# Side-chain swaps in a minibinder against a Lancefieldella rimae DUF5067 protein

The target is a DUF5067 domain-containing protein from Lancefieldella rimae.

Target sequence: MKLSRREFTYISGLSLCSFLLGGCKASEPEEKPSENKDEKVEEQSEKKTQERDFPYKATVNGAEVITDELDRRLLSVSISFTNNSDEASSFMSTYYLEAFQDSKEISYSIPYFKDHTDSTMMDRVKPGRTIEVKVYFELKSSSDVEVELHYGNSDKYGNKALFEATYPVA

Starting minibinder: QLSRREYRMLEFYVRANLSAIAVKSTDDDEKVRKLVESIAKMSAEELFDIAAMAEASGSGKLEPYLDEDDRAKFRPV

Backbone model:
């Protein structure tokens, strides 16, 4: 059965909009509090100005290959995510991590372990806090994997790679 | 229309929530494993069908659609 346009609209209006628009404040340009704009103190650098425009930080710590209890080989990418905004936000709503193997994009995955599931990229993080996020991709072969980190909203912030690495998975 | 990134993120979102529900759904380890394996193999279209049924029901809850037999009961004829 195909998802109709009406069903897509309902999903967008209820679940998808809430999820994908976690950075809606940044994508629907809207009201930045005027005080923040009116008060450009001289010690503010361009880094601090960009921090107010995109108040998040993500640092890729590394990657490793795991095997879950469904015997799938997954690439686990570890990221330190910091929320410097004034509301709860997640890595998933602010950044986008891409992975390519054999020149094709590979899919996000979720490892299965008897005792838990790991979906930390969806965890909402309170203002001012940093968490470790794991992003998983299902490996299709033993070829090296190319990973790229991007802003989630490329229309607003551009599509440049903020981080690039190639990981062996053999 | 969803962008490619929105499509992939929605797919992951639905799959992750279904998987979490499945893990907590029963103490029967074999049943949990089979449910999670089934969810892992679902296409984006199948996942979006489940999300649409949950929204159309008015609840937005995914739990009623966890089992394939329950999903078949609620599909339109």
């Amino acid at each position: 059965m195909k998802l109709s346009r009406r069903e897509f609209t309902y999903i967008s209006g209820l679940s998808l909009c809430s999820f994908l628009l976690g950075g809606c404040k940044a994508s629907e340009p809207e009201e930045k509090p005027s005080e923040n704009k009116d008060e450009k103190v001289e010690e503010q650098s361009e880094k601090k100005t960009q921090e107010r425009d995109f108040p998040y930080k993500a640092t890729v710590n590394g990657a490793e290959v795991i095997t879950d209890e469904l015997d799938r080989r997954l690439l686990s990418v570890s990221i330190s995510f910091t929320n410097n905004s004034d509301e709860a936000s997640s890595f998933m709503s602010t950044y986008y991590l891409e992975a390519f193997q054999d020149s094709k994009e590979i899919s996000y995955s979720i490892p299965y372990f008897k005792d838990h599931t790991d979906s930390t990229m969806m965890d909402r993080v309170k203002p001012g806090r940093t968490i470790e996020v794991k992003v998983y991709f299902e490996l299709k072969s033993s070829s090296d994997v190319e990973v790229e980190l991007h802003y989630g909203n490329s229309d607003k912030y551009g599509n440049k790679a903020l981080f690039e690495a190639t990981y062996p998975v053999a | 229309q969803l962008s490619r990134r929105e499509y992939r993120m929605l797919e992951f979102y639905v799959r992750a929530n279904l998987s979490a529900i499945a893990v907590k759904s029963t103490d029967d380890d074999e049943k949990v494993r089979k449910l999670v394996e089934s969810i892992a193999k679902m296409s984006a279209e199948e996942l979006f069908d489940i999300a649409a049924m949950a929204e159309a029901s008015g609840s937005g809850k995914l739990e009623p659609y966890l089992d394939e037999d329950d999903r078949a009961k609620f599909r339109p004829v």

All structures and effects described here are computational predictions, and none has been checked by experiment.

## 1. R33Y and A52V

Binder Arg33, in helix 2, hydrogen-bonds to the backbone of target Glu69 and rests against target Leu70 and Tyr112. Binder Ala52, in helix 3, contacts target Leu3. With both swapped, the modelled interface deteriorates sharply. The binder shifts, Tyr33 keeps only Leu70, and Val52 just grazes Leu3. Losing arginine's backbone bond may contribute, although the swaps are not separated. The starting sequence remains the working design.

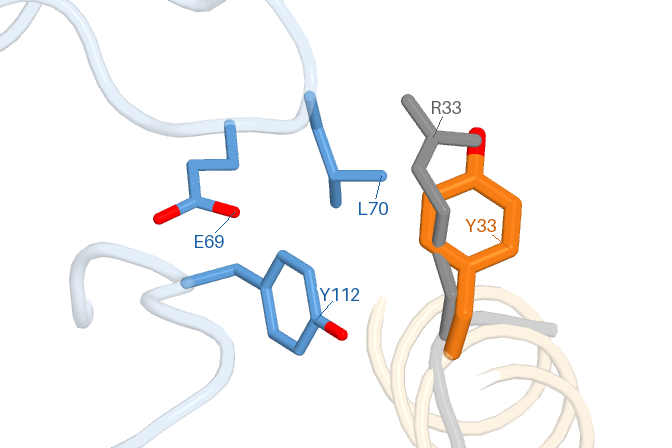
R33Y beside target Glu69, Leu70 and Tyr112, with the old side chain gray, the new one orange and target residues blue. Only one of the repeated predictions is pictured each time, with dashes for its possible hydrogen bonds; the text goes by what most predictions agree on, which may be fewer bonds.

## 2. A16P and E55Q

Binder Ala16, in helix 1, sits against target Ile110 and Met122, while binder Glu55, in helix 3, touches target Ile11. This mutant is expected to reduce affinity greatly, and no reliable binding arrangement emerges. Proline lacks the backbone NH that a helix needs, making it the likelier, though unproven, cause.

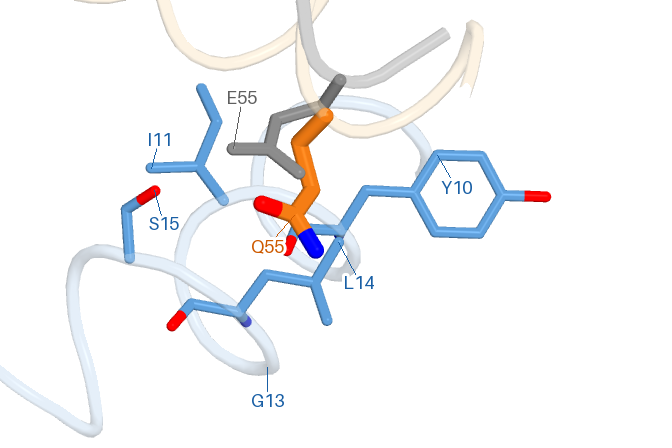
E55Q overlaid on the earlier pose, near target Tyr10, Ile11 and Leu14.

## 3. M53R

Binder Met53 lies in helix 3 and has no persistent contact with the target. The modelled interaction becomes much weaker with arginine here. Arg53 also makes no lasting contact, yet the binder moves and helix 1 loses its packing against target Leu16, Phe19 and Leu20. The effect appears indirect, perhaps because a charge disturbs the binder's own packing.

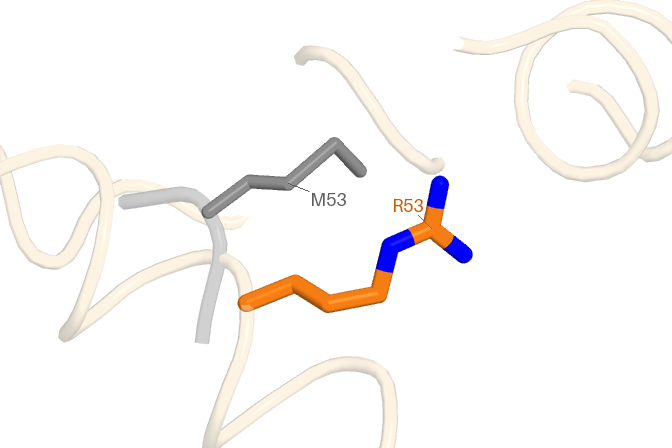
M53R, with no target residue near enough to draw.

## 4. E37Y

In helix 2, binder Glu37 leans on target Leu70. The swap is expected to reduce affinity. Tyr37 still touches Leu70, but the pose changes: binder Arg8 gains target Tyr96 and Ser107, while binder Arg15 leaves target Ile110 and binder Phe48 leaves target Phe8. The larger ring finds no additional partner to offset these losses.

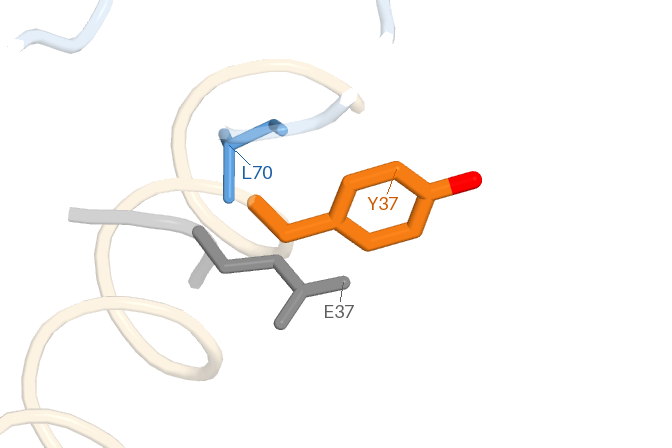
E37Y next to target Leu70.

## 5. V36K and E45D

Binder Val36, in helix 2, packs against target Tyr112, and binder Glu45, in helix 3, brushes target Lys2. The mutant's modelled interaction is far weaker. Lys36 retains Tyr112 and hydrogen-bonds to the backbone of target Phe113 and His116, while Asp45 has no stable partner. The binder shifts and its Arg33 loses the bond to target Glu69, so the new bonds may come at the expense of the existing fit.

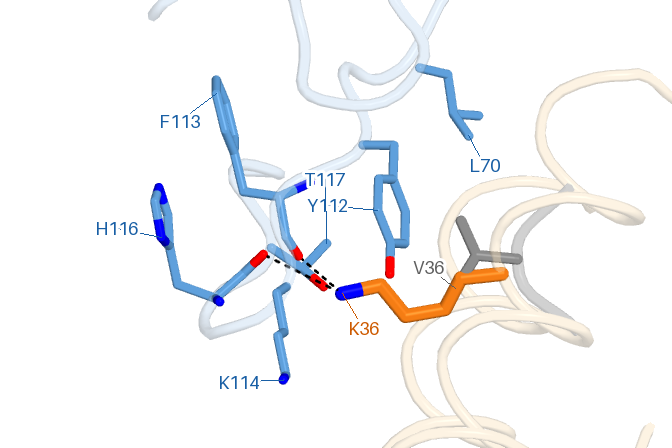
V36K among target Tyr112, Phe113 and His116.

## 6. R4S and E6Y

Both positions belong to binder helix 1, where Arg4 forms salt bridges with target Glu98 and Glu105, and Glu6 touches target Leu20. The modelled interface deteriorates severely, leaving no dependable pose. Serine is too short and lacks the charge to replace those bridges, a plausible cause, though Tyr6 could also interfere.

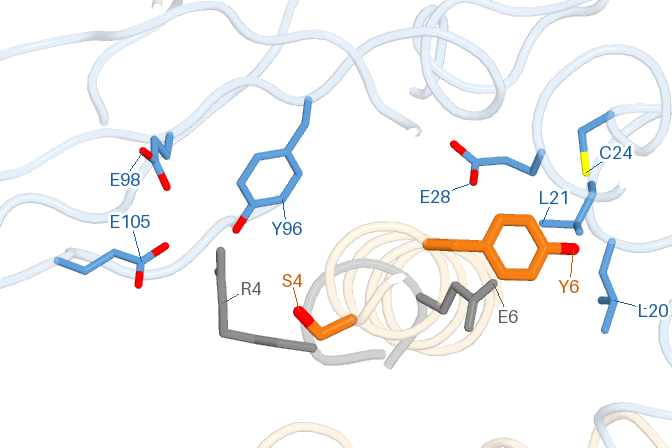
R4S and E6Y with target Leu20, Glu98 and Glu105.

## 7. R33I and E55R

This mutant replaces binder Arg33, the partner of target Glu69, Leu70 and Tyr112, and binder Glu55, which contacts target Ile11. A large drop in affinity is expected, and the binder cannot be placed with confidence. Isoleucine cannot donate the side-chain hydrogen bond to Glu69, but the charge reversal at position 55 may matter too.

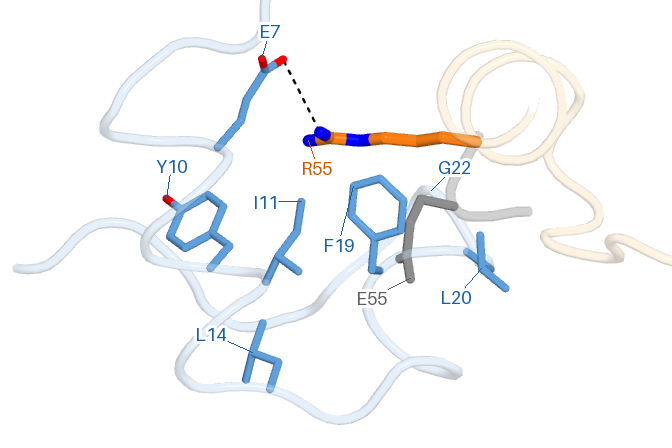
E55R near target Glu7, Ile11 and Phe19.

## 8. F12V and V23L

Binder Phe12, in helix 1, nestles among target Met92, Tyr108, Ile110, Met121 and Met122. Further along that helix, Val23 only skims target Tyr112 and Thr117. Together the swaps make the modelled interaction much weaker. In the altered pose Leu23 packs against both neighbours, but Val12 reaches only Tyr108. Underfilling the hydrophobic pocket, crowding at position 23, or both could be responsible.

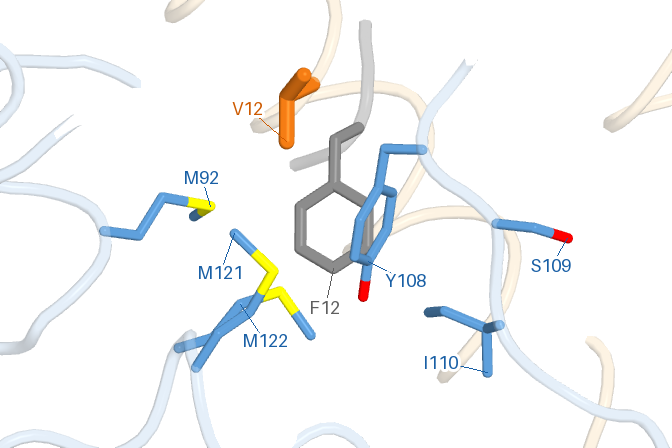
F12V amid target Met92, Tyr108, Ile110, Met121 and Met122.

## 9. E55R

Here binder Glu55, which rests on target Ile11, is swapped alone. The modelled interaction gets weaker. Arg55 forms a salt bridge with target Glu7 and contacts target Phe19, but the binder moves and helix 1 gives up its original contacts with target Leu16, Phe19 and Leu20. The new charge pair apparently does not repay the rearrangement. The loss is smaller than in mutant 7, suggesting that R33I adds a penalty there.

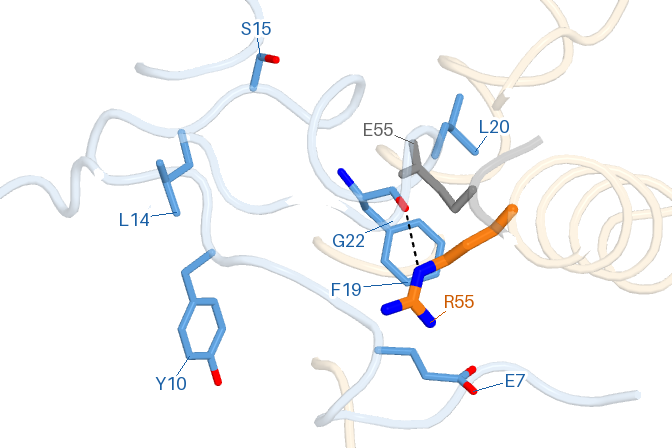
E55R with target Glu7, Leu14 and Phe19.

## 10. E45W and F48M

In binder helix 3, Glu45 makes glancing contact with target Lys2, and Phe48 packs against target Phe8. The pair of swaps is expected to reduce affinity substantially. Neither Trp45 nor Met48 holds a steady contact, and the pose drifts. Loss of the aromatic pairing is one possible reason, and the bulk of tryptophan another.

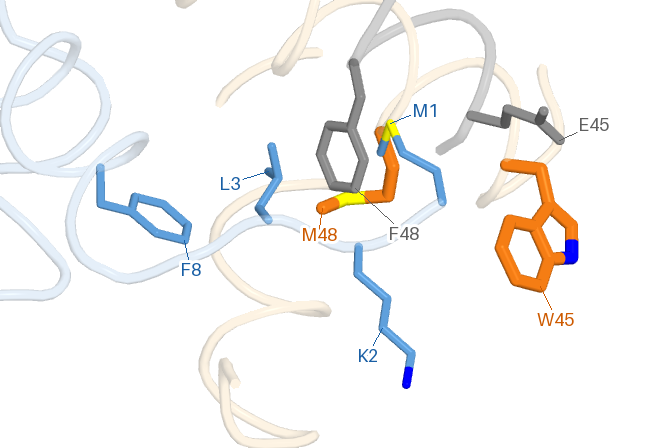
E45W and F48M near target Lys2, Leu3 and Phe8.

## 11. V32I

Binder Val32, in helix 2, lies against target Tyr112. One extra methyl group makes the modelled interface deteriorate. Ile32 keeps Tyr112, while binder Arg15 loses target Ile110 and binder Arg8 gains a hydrogen bond to target Ser107. The site may be sized for valine, but the contacts offer no clear explanation.

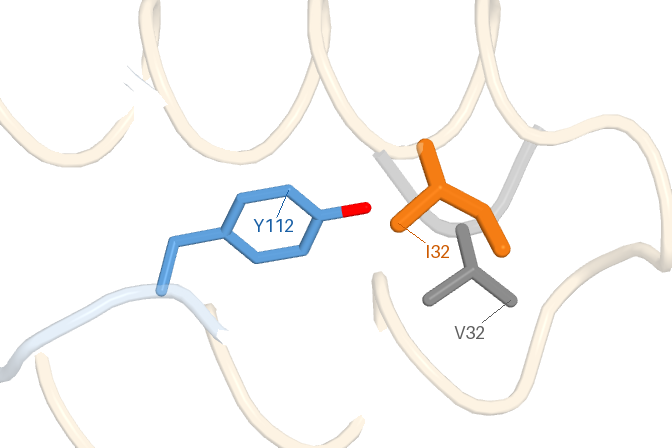
V32I against target Tyr112.

## 12. F12Y

This swap adds a hydroxyl to binder Phe12, the ring surrounded by target Met92, Tyr108, Ile110, Met121 and Met122. The modelled interface improves, and the mutant becomes the working design. Tyr12 preserves all those contacts and also reaches target Ser119, although packing against target Phe8, Leu16 and Phe19 is lost elsewhere. Tyrosine probably suits a hydrophobic pocket with a polar rim, though no new hydrogen bond is evident.

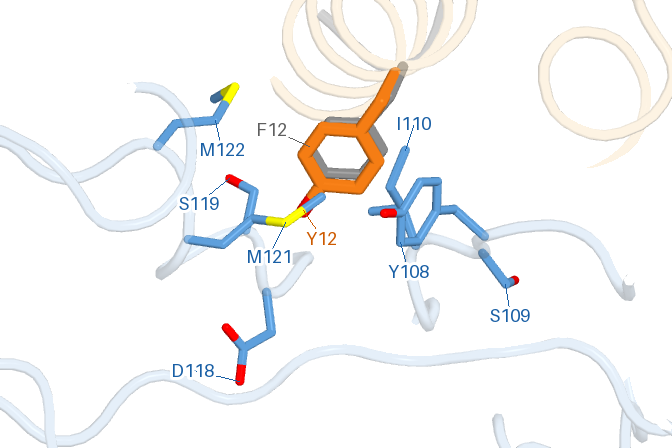
F12Y with target Tyr108, Ile110, Ser119, Met121 and Met122.

## 13. Y12L and G60Y

Binder Tyr12 now fills that pocket out to target Ser119, whereas Gly60 sits in a binder loop without regular target contact. Relative to the working design, the modelled interaction is far weaker, with no trustworthy pose. Leucine may fill the pocket less well, or the loop may need glycine's flexibility.

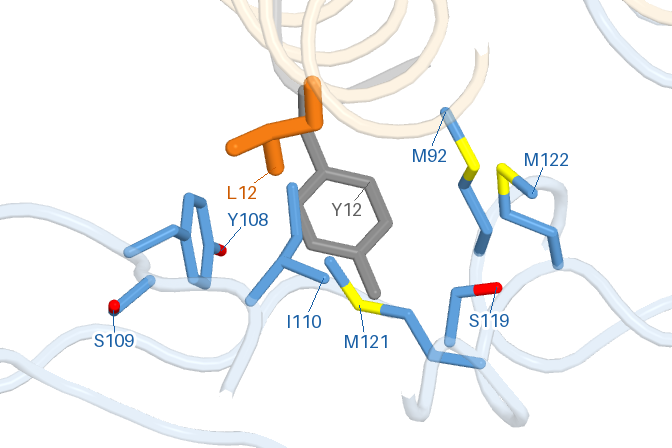
Y12L overlaid on the earlier pose, among target Met92, Tyr108, Ile110 and Met122.

## 14. R5F and D70G

Binder Arg5, in helix 1, packs against target Tyr96 and His150 and hydrogen-bonds to target Asn159 and the backbone of target Tyr151. Binder Asp70, in helix 4, has no steady target partner. Affinity is expected to fall steeply, and no convincing complex is obtained. Phenylalanine cannot supply arginine's hydrogen bonds, and glycine may also loosen helix 4.

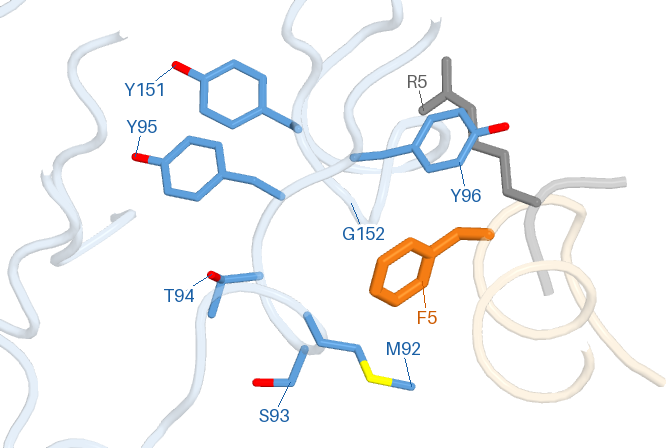
R5F near target Met92, Tyr96 and Tyr151.

## 15. Q1Y and Y12I

Gln1, at the binder's N-terminus, lightly touches target Ser4 and Arg5, and binder Tyr12 occupies the pocket between target Met92 and Ser119. The modelled interaction is essentially unchanged, so the working design keeps Gln1 and Tyr12. Tyr1 grazes target Arg5, and Ile12 contacts only target Met92 and Tyr108. In the shifted pose binder Arg4 loses its salt bridges, while binder Arg8 and Met9 find new partners that may compensate. A ring at position 12 thus seems dispensable in some contexts, which cautions against blaming that position alone for mutants 8 and 13.

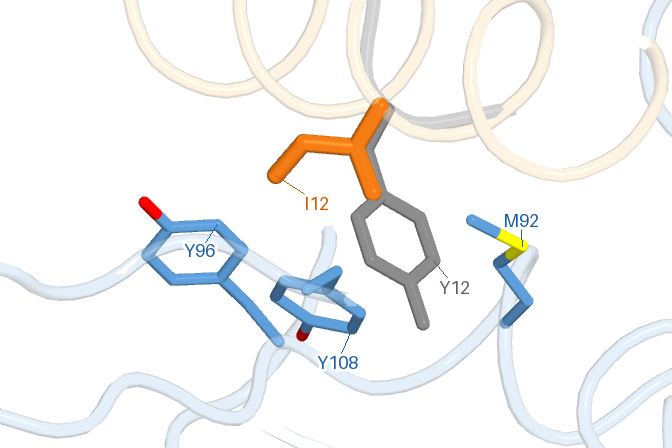
Y12I with the old binder overlaid on the new pose, beside target Met92, Tyr96 and Tyr108.

## 16. Y13N and V23F

In binder helix 1, Tyr13 contacts target Phe19, Met92 and Met122, and Val23 contacts target Tyr112, Asp115 and His116. The modelled interface deteriorates markedly. Asn13 makes only faint contacts, Phe23 settles against target Ile110, Tyr112 and Thr117, and the displaced binder loses the bridge from its Arg4 to target Glu98. Reduced hydrophobic cover at position 13 and added bulk at position 23 are both plausible causes.

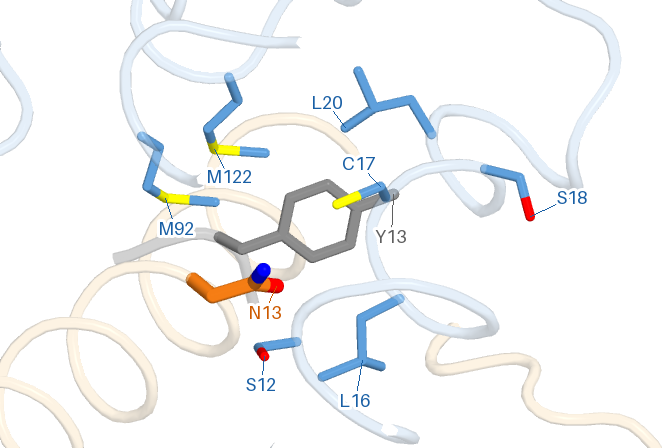
Y13N near target Leu16, Met92 and Met122.

## 17. M9N and S59Q

Binder Met9, in helix 1, packs among target Met92, Tyr96, Tyr108 and Met121, while binder Ser59, in a loop, makes no sustained contact. This mutant is expected to enhance affinity and becomes the working design. Asn9 stays against Met92 and Tyr96 and hydrogen-bonds to the Met92 backbone, while Gln59 remains unengaged. As the pose adjusts, binder Arg5 regains a salt bridge with target Glu98, and binder Arg8 and Asp29 lose theirs with target Glu105 and Lys114. The short amide may fix the helix more precisely than methionine does, but its effect is not isolated from S59Q.

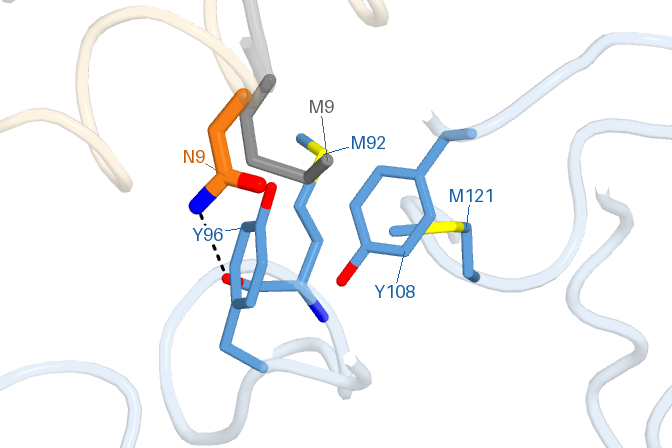
M9N with target Met92, Tyr96, Tyr108 and Met121.

## 18. A16H and V77L

Binder Ala16 fits against target Ile110 and Met122, and the binder's C-terminal Val77 has no consistent target contact. With both replaced, the modelled interaction gets much weaker. His16 adds target Thr117, Ser119 and a backbone hydrogen bond to target Asp118, while Leu77 remains unengaged. However, binder Arg5 loses target Glu98, His150 and Tyr151. The larger side chain may lever helix 1 out of position, though V77L is not tested separately.

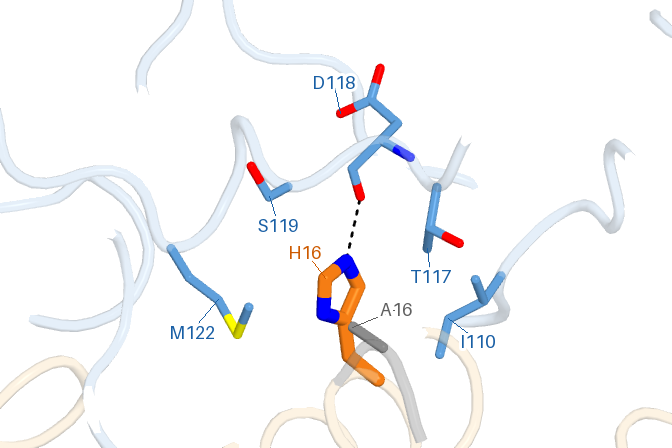
A16H among target Ile110, Asp118, Ser119 and Met122.

## What the predictions favor for this target

The best design is mutant 17, which carries F12Y, M9N and S59Q. Its interface is modelled with confidence and is predicted to be stronger than that of the start.

Final sequence: QLSRREYRNLEYYVRANLSAIAVKSTDDDEKVRKLVESIAKMSAEELFDIAAMAEASGQGKLEPYLDEDDRAKFRPV

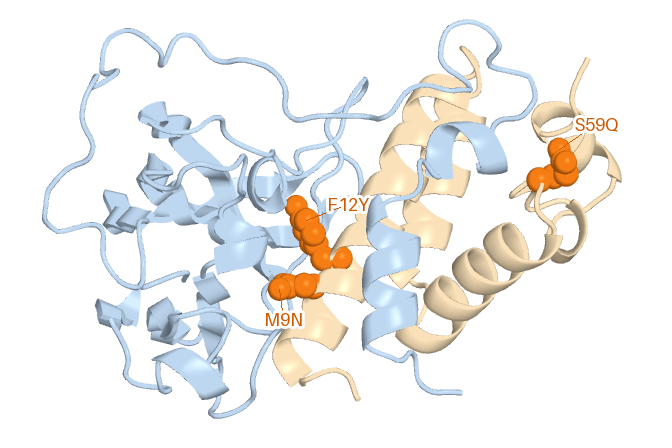
The final complex, with the target pale blue, the binder pale orange and side chains differing from the start as orange spheres.

The predictions favor an interface carried mainly by binder helix 1. Arg4 and Arg5 supply positive charge for target Glu98 and Glu105, with Arg5 also hydrogen-bonding to target Tyr151 and Asn159. Position 9 accommodates a short amide that bonds to the target Met92 backbone. Position 12 does best as tyrosine, spanning the hydrophobic pocket out to target Ser119, although isoleucine is tolerated alongside Q1Y. Aromatic Tyr13 and small Ala16 complete this face.

Around target Tyr112, the models favor compact valines at binder positions 23, 32 and 36, with Arg33 reaching target Glu69 and Asp71. Helix 3 adds packing against the target's N-terminal region through Phe48, Ala51 and Glu55. Many of these preferences rest on paired swaps and remain tentative.

Single swaps argue against isoleucine at binder position 32, tyrosine at 37, and arginine at 53 or 55. Paired swaps suggest keeping the anchoring arginines and avoiding proline or bulk at position 16. An added hydrogen bond or salt bridge often fails to improve the prediction when it displaces contacts already in place.